A tryptophan followed directly by proline and phenylalanine gives this target site its character: a greasy, aromatic stretch of exposed loop, with arginines close by. The target is a PH domain-containing protein from Actinoplanes regularis, and the binder is a nanobody, a single antibody domain that reaches its target mainly through three loops, CDR1 to CDR3. Everything reported here, the structures as well as the effects on binding, was predicted by computation, and nothing was measured.

Target sequence: MHDGKTDGDSFTTRGGVAFVDRAATPQRLEPAPAGGWYVTWPFARLRVDAHGVEIASMFGDVTVTRDNLVSISRFRRVPVLSDGFKFVVADRDDAVVFWALNPSTVLRRLREHHWPVRGDA

Starting nanobody sequence: QVQLQESGGGLVQAGDSLRLSCTTSGSISSILITGWFRQAPGEEREFGASIDYRGRTDYADSVKGRFTISRDNAKNTVYLQMNSLKAEDTAVYYCAALVLEDPRTGLAVAYWGQGTQVTVSS

In silico complex, binder last:
Amino acid sequence: MHDGKTDGDSFTTRGGVAFVDRAATPQRLEPAPAGGWYVTWPFARLRVDAHGVEIASMFGDVTVTRDNLVSISRFRRVPVLSDGFKFVVADRDDAVVFWALNPSTVLRRLREHHWPVRGDA
Amino acid sequence: QVQLQESGGGLVQAGDSLRLSCTTSGSISSILITGWFRQAPGEEREFGASIDYRGRTDYADSVKGRFTISRDNAKNTVYLQMNSLKAEDTAVYYCAALVLEDPRTGLAVAYWGQGTQVTVSS
Repeated sequence: MHDGKTDGDSFTTRGGVAFVDRAATPQRLEPAPAGGWYVTWPFARLRVDAHGVEIASMFGDVTVTRDNLVSISRFRRVPVLSDGFKFVVADRDDAVVFWALNPSTVLRRLREHHWPVRGDA
Repeated sequence: QVQLQESGGGLVQAGDSLRLSCTTSGSISSILITGWFRQAPGEEREFGASIDYRGRTDYADSVKGRFTISRDNAKNTVYLQMNSLKAEDTAVYYCAALVLEDPRTGLAVAYWGQGTQVTVSS
């Protein structure tokens, strides 16, 4: 059973996105210093393949590459009403959190393409 | 607060066309995007098509070229014209709208209709 549109060596799914402070945690969610955006499911999109991770919404696209990646970590809200992934990349001042209805599928696809995912943020 | 009402679903044969309608009401000037999503039994809900407030459209690869999304602002209605229907298109079709709830914080929230069944027999 596919979780979203799977097309061989590429995985795409819908979710939500928030632009947050790099130091944000699920318990202390602070918006990005230049202004934050929070978009609920399903109006953000995640695409994962061996070359990159793309996180897209109407408020901007974030492209994660092997060269710019700082970290990917689990980002579980409290109370647990959403479950997601925090991406920190070198050439941005903020972090982007992507959350999905089926986060276990997202985790598996990230690991299948050898994207390192830390434990809880 | 935005309310969405879908209509136009039904049972059709493969190769047929069908037009779905999504009528919105409430704080409709705050709607940023309206889109159609679908869910087949036992599957996750998937994106079909969307149209934003500027009229820009987007489509999933699986429906591109067969489905057309459009908007009639006078009727507050977004349409999904579905041509060349296939058995694989059988699903409950949901209308959703992304609404700017708080422009000061950038909070945009999705609102959903209740869905309309489309069944395509082969």

Residues in both chains are counted in order from the first one shown, not by an antibody numbering scheme. The tryptophan is the target's Trp41, and the loop around it runs from Gly35 to Phe43. In the starting model, the nanobody's framework residues Arg45 and Trp112 lay against Trp41. Its CDR3 ran beside the target's Tyr38 and Thr40, joined to them by backbone hydrogen bonds from Gly106, Ala108 and Ala110, while Leu98 reached Val39 and Phe43. Leu32 and Ile33 in CDR1 covered the target's Met58 and Phe59 on a neighboring loop.

The first variant, L32Q/L98G, was predicted to bind more weakly than the starting design, which therefore remained the best design so far. Leu32, in CDR1, had rested on the target's Met58 and Phe59, and Leu98, in CDR3, on Val39 and Phe43. The model placed neither replacement reliably, so their new contacts cannot be described. A likely reason is the loss of two greasy side chains from a greasy surface, though the pair does not show which loss mattered more.

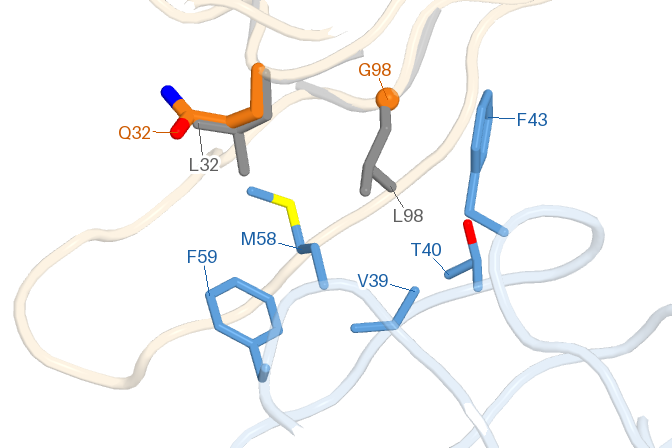
Close-up of L32Q and L98G, with the old side chains in gray, the new ones in orange and the target's Val39, Thr40, Phe43, Met58 and Phe59 in blue. In every panel, a dashed line is a polar contact in that particular model; the text counts only contacts that most of the models share.

The mutation G106S, in CDR3, was favored by the calculation, and it was carried forward. Gly106 had offered only its backbone, hydrogen bonded to the backbone of the target's Tyr38. Ser106 kept that bond, and its side chain added a hydrogen bond to the backbone of Gly36 and a contact with Trp37. The gain probably came from giving a bare position a small polar group that the loop could use.

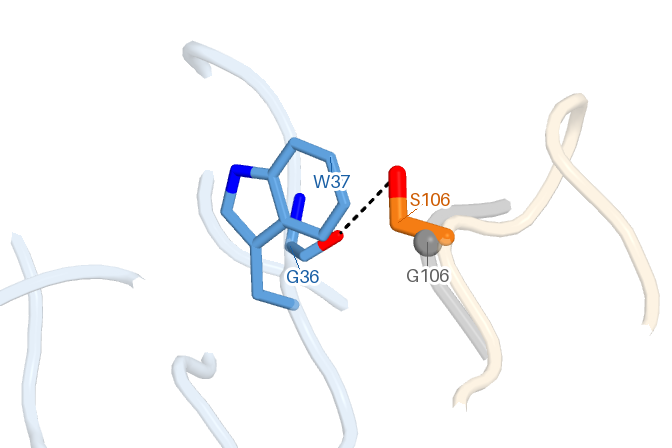
Close-up of G106S beside the target's Gly36 and Trp37.

With S50E, in CDR2, predicted affinity increased greatly, and Glu50 joined Ser106 in the best design so far. Ser50 had made no lasting contact with the target. Glu50 formed salt bridges with two target arginines, Arg14 and Arg45. The attraction between its negative charge and their positive ones is the likely source of the improvement.

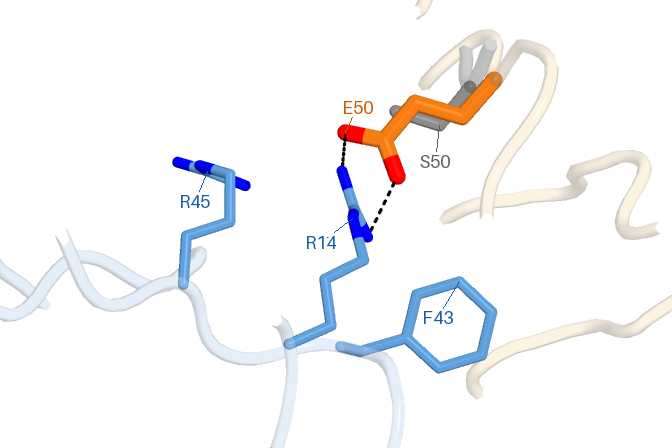
Close-up of S50E, with the target's Arg14, Phe43 and Arg45.

L100R, in CDR3, was predicted to be harmless, leaving affinity about where it was, and it was not adopted. Leu100 had lain against the target's Trp37, and Arg100 did the same. Arginine has a long side chain that can rest on an aromatic ring much as leucine does, which may be why the exchange was neutral.

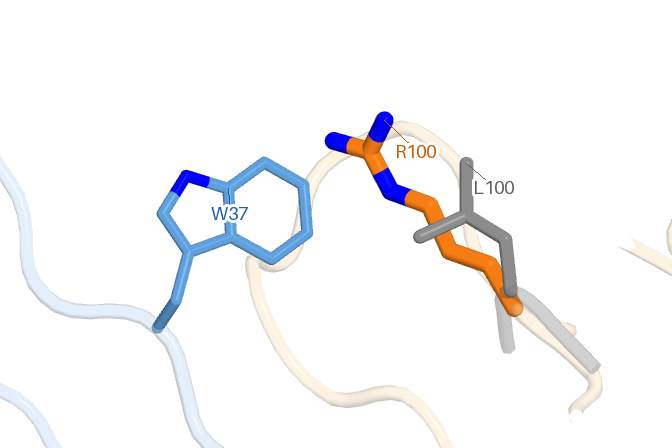
Close-up of L100R at the target's Trp37.

L98G, now tested without a change at position 32, was strongly disfavored by the calculation, and Leu98 was kept. The leucine's contacts with the target's Val39 and Phe43 shrank to a marginal touch on Phe43. The whole binder also shifted: Val109 left Thr40, while Arg54 gained a hydrogen bond to the backbone of Met58. Glycine has no side chain with which to fill the space, and the new bond evidently did not make up for that in the prediction.

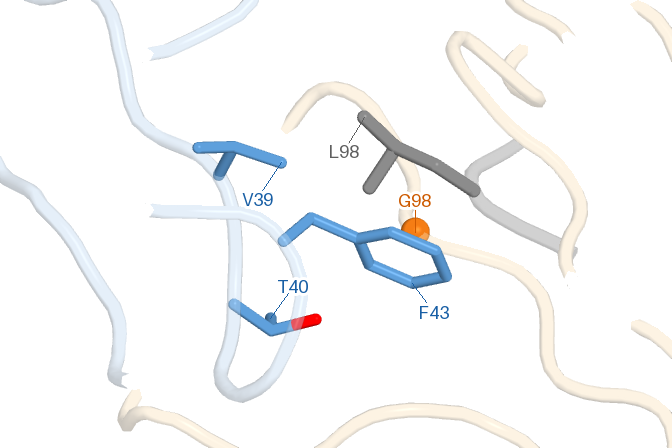
Close-up of L98G, with the target's Val39, Thr40 and Phe43.

The double variant S106F/A110S, both in CDR3, was predicted to bind more tightly, and both mutations were carried forward. Ser106 gave up its side-chain hydrogen bond to Gly36, but Phe106 spread over the target's Gly35, Gly36 and Trp37 and kept the backbone bond to Tyr38. Ala110 had touched Phe43 and bonded to Thr40 through its backbone. Ser110 retained both contacts, and its side chain added hydrogen bonds to Thr40 and to the backbone of Thr40 and Trp41. Broader aromatic contact and extra hydrogen bonding could each have contributed, but the pair cannot divide the credit.

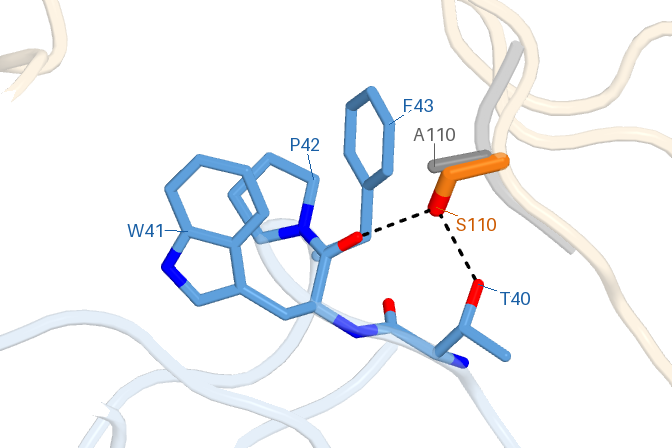
Close-up of A110S, with the target's Thr40, Trp41, Pro42 and Phe43.

A108Y, in CDR3, was predicted to be very harmful, so Ala108 stayed. The alanine had been held by backbone hydrogen bonds to the target's Tyr38 and Thr40. Tyr108 preserved them and even added contacts with Trp37, Val39 and Phe59. In exchange, Leu32 lost Phe59 and Leu100 lost Trp37. The large ring probably displaced its neighbors, so that more contact at one position meant a poorer fit overall.

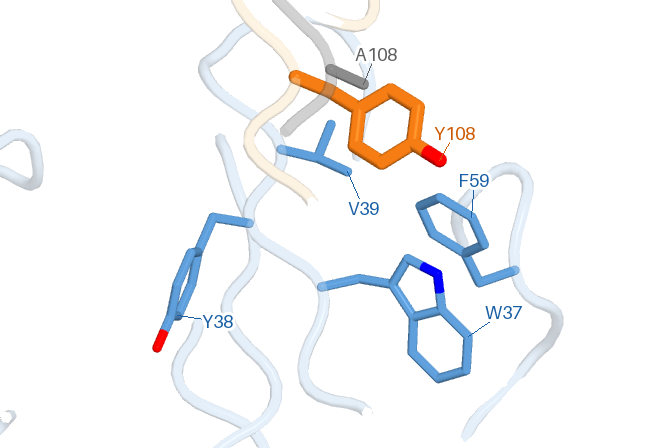
Close-up of A108Y among the target's Trp37, Tyr38, Val39 and Phe59.

A97R, also in CDR3, was expected to hurt binding, and it was set aside. Ala97 had only grazed the target's Phe43, and Arg97 did no more than that, while nearby Phe106 lost its contact with Gly36. The likely problem is that a long, charged side chain was added without finding a partner on the target.

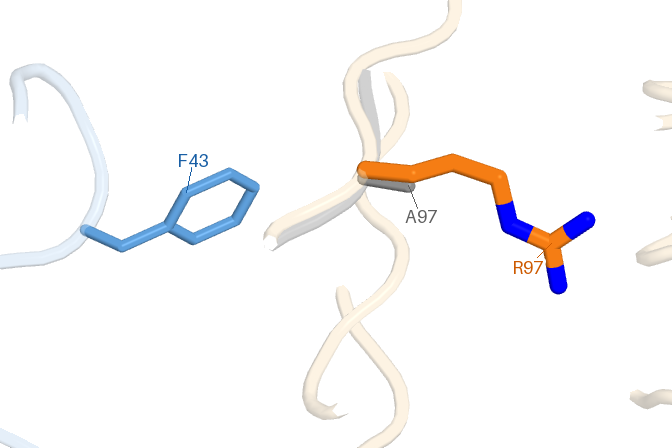
Close-up of A97R near the target's Phe43.

The variant D52I/L98I, which changed CDR2 and CDR3 together, was predicted to bind far more weakly, and the best design so far was unchanged. Asp52 had made no stable contact with the target, whereas Leu98 had covered Val39 and Phe43. Neither isoleucine was placed dependably by the model. Since isoleucine is as greasy as leucine, loss of greasiness at position 98 cannot be the explanation, and the contacts do not show which mutation did the damage.

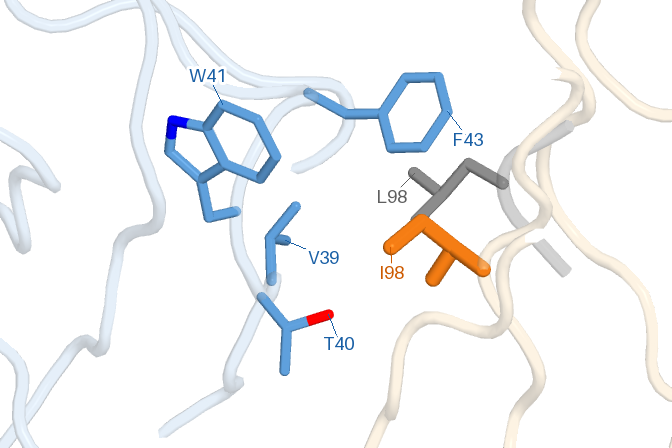
Close-up of L98I, with the target's Val39, Thr40, Trp41 and Phe43.

S110F, in CDR3, brought a large decrease in predicted affinity, and Ser110 was retained. That serine had bonded to Thr40 and to the backbone of Trp41, and had also touched Phe43. The position of Phe110 could not be modelled with confidence. Its side chain is much bulkier than serine's and cannot form hydrogen bonds, which plausibly accounts for the result.

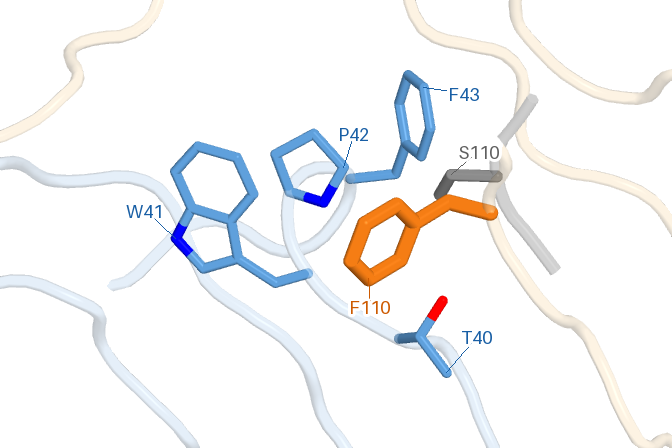
Close-up of S110F, with the target's Thr40, Trp41, Pro42 and Phe43.

I33L, in CDR1, was disfavored by the calculation, and Ile33 remained. Both the old and the new side chain lay against the target's Phe43 and Met58. The listed contacts therefore do not explain the loss; a subtle difference in fit between two side chains of equal size is possible, but was not shown.

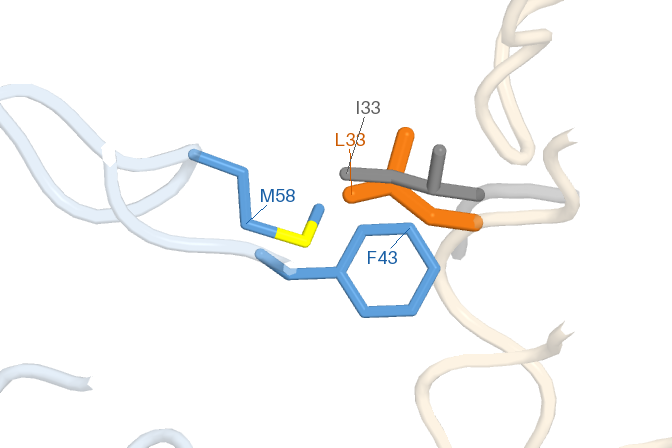
Close-up of I33L beside the target's Phe43 and Met58.

Y53L/A108N, in CDR2 and CDR3, was predicted to be very harmful and was not carried forward. Tyr53 had rested on the target's Met58, and Leu53 made no stable contact there. Asn108 kept the backbone bonds to Tyr38 and Thr40, added a side-chain hydrogen bond to the backbone of Tyr38, and touched Phe59. Meanwhile Leu32 lost Phe59 and Leu100 lost Trp37. Lost contact around the edges may have outweighed the new bond, but the two mutations cannot be judged separately.

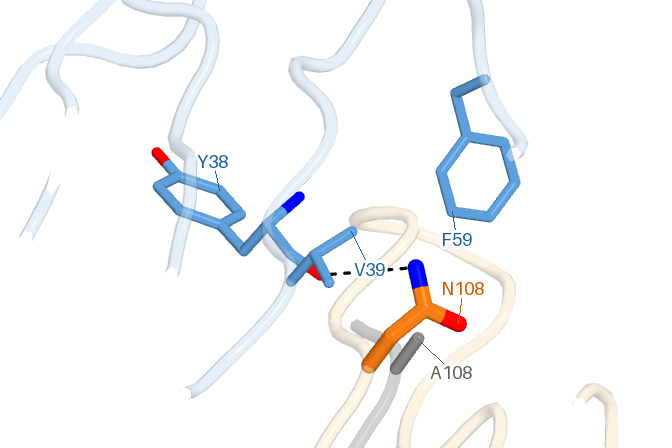
Close-up of A108N, with the target's Tyr38, Val39 and Phe59.

Predicted affinity decreased with L107I, in CDR3, so Leu107 was kept. Leucine and isoleucine both lay against the target's Tyr38, but in the variant Leu100 no longer reached Trp37. The change of side-chain shape may have disturbed the loop slightly, although the direct contact looked the same.

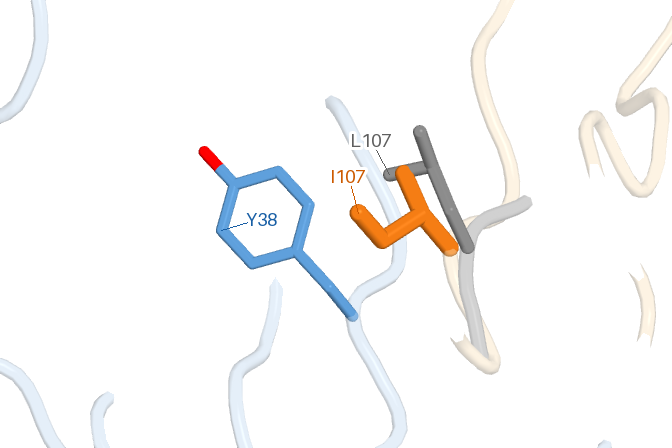
Close-up of L107I at the target's Tyr38.

L98A, in CDR3, was predicted to bind more weakly, and Leu98 stayed in place. Ala98 still touched the target's Phe43 but no longer reached Val39. Arg54 gained a hydrogen bond to the backbone of Met58 and Ala108 a contact with Val39, while Leu100 lost Trp37 and Phe106 lost Gly35. The smaller side chain probably left part of the greasy surface uncovered.

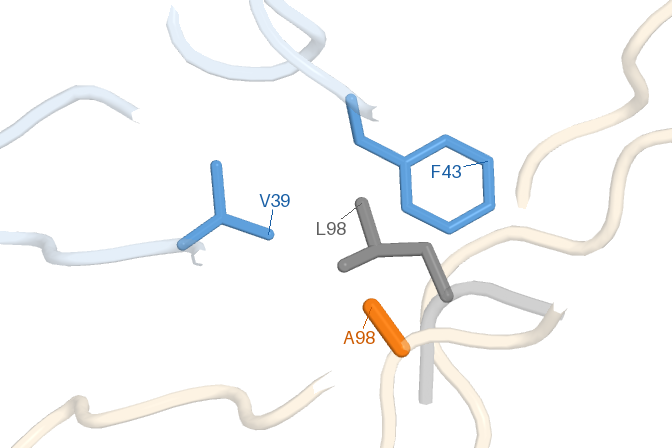
Close-up of L98A, with the target's Val39 and Phe43.

L107F, in CDR3, was expected to hurt, and the best design so far stood. Phe107 lay against the target's Tyr38 just as Leu107 had, yet Leu100 again lost its contact with Trp37. An aromatic ring next to Tyr38 thus brought no predicted advantage, perhaps because its size disturbed the loop.

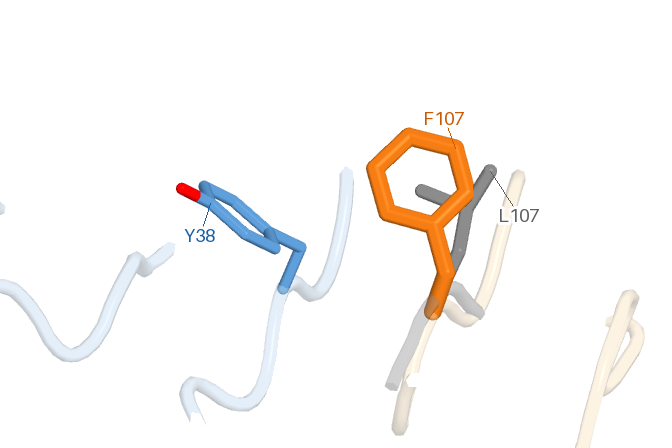
Close-up of L107F at the target's Tyr38.

L98S, in CDR3, was strongly disfavored by the calculation and was dropped. Ser98 gained a hydrogen bond to the target's Thr40 and kept Phe43, but lost Val39. The binder shifted as well: Asp52 and Arg54 made new contacts at Met58, while Leu32 lost Phe59 and Phe106 lost Gly35 and Gly36. A small polar side chain seems a poor substitute for leucine on this greasy patch, even with a hydrogen bond in return.

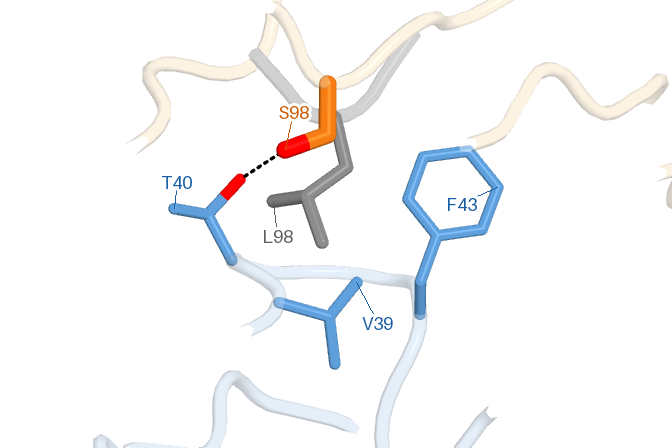
Close-up of L98S, with the target's Val39, Thr40 and Phe43.

L32I/D58K, in CDR1 and CDR2, was predicted to bind much more weakly, and neither mutation was kept. Ile32 held on to the target's Met58 but lost Phe59. Asp58 had come only marginally near the target's Arg45; Lys58 lay against that arginine, placing two positive charges close together. Leu100 also lost Trp37, and Phe106 lost Gly35. Repulsion between like charges is a plausible cause, but the change at position 32 may have contributed.

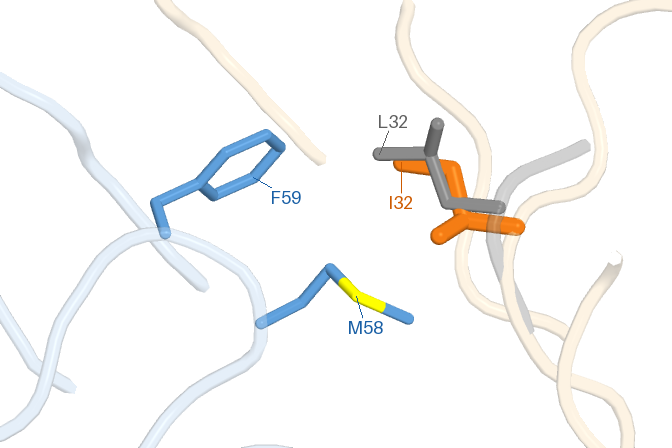
Close-up of L32I, with the target's Met58 and Phe59.

The overall best design was therefore the one carrying S50E, G106F and A110S relative to the start, and its predicted affinity was far higher than that of the starting nanobody.

Final nanobody sequence: QVQLQESGGGLVQAGDSLRLSCTTSGSISSILITGWFRQAPGEEREFGAEIDYRGRTDYADSVKGRFTISRDNAKNTVYLQMNSLKAEDTAVYYCAALVLEDPRTFLAVSYWGQGTQVTVSS

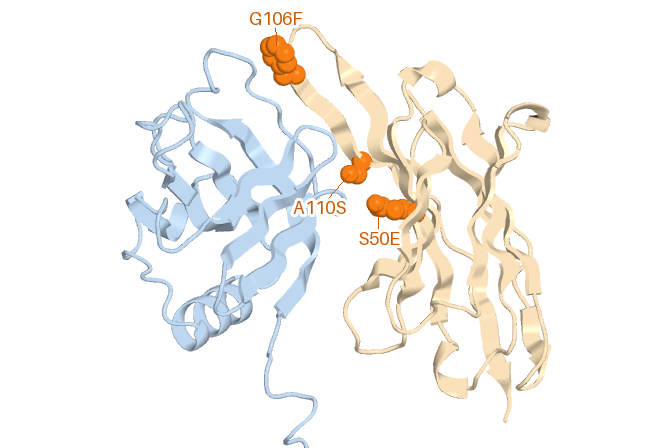
The whole final complex, with the target in pale blue, the binder in pale orange and the side chains that differ from the start as orange spheres.

Taken together, the predictions favored a binder that met this target with a negative charge at one edge and a closely fitted, mostly greasy CDR3 across the Trp37 to Phe43 loop. The clearest single lesson was at position 50, where an acidic side chain could pair with the target's Arg14 and Arg45. Adding positive charge near Arg45 looked unwise, though lysine at position 58 was tested only alongside another mutation.

Position 98 called for leucine over Val39 and Phe43: glycine, alanine and serine were all predicted to be worse, and isoleucine fared badly in a pair. At position 107, leucine was preferred to both isoleucine and phenylalanine, and at position 33, isoleucine to leucine, so greasiness alone was not enough. Position 108 favored a small alanine that left the backbone bonds and neighboring contacts undisturbed; tyrosine was harmful there, and asparagine was part of a harmful pair. Position 97 likewise favored alanine over arginine, while position 100 tolerated either leucine or arginine against Trp37.

At position 106, serine was better than glycine, and phenylalanine over Gly35, Gly36 and Trp37 belonged to a favorable pair. Serine at position 110 was the other half of that pair, and replacing it with bulky phenylalanine was clearly unfavorable. Leu32 and Tyr53 appeared worth keeping for their contacts with the Met58 loop, but they were changed only in combination, so their individual importance remains uncertain. For this target, the predictions favor adding charge or bulk only where the surface offers a partner or room, and keeping the side chains that already fit.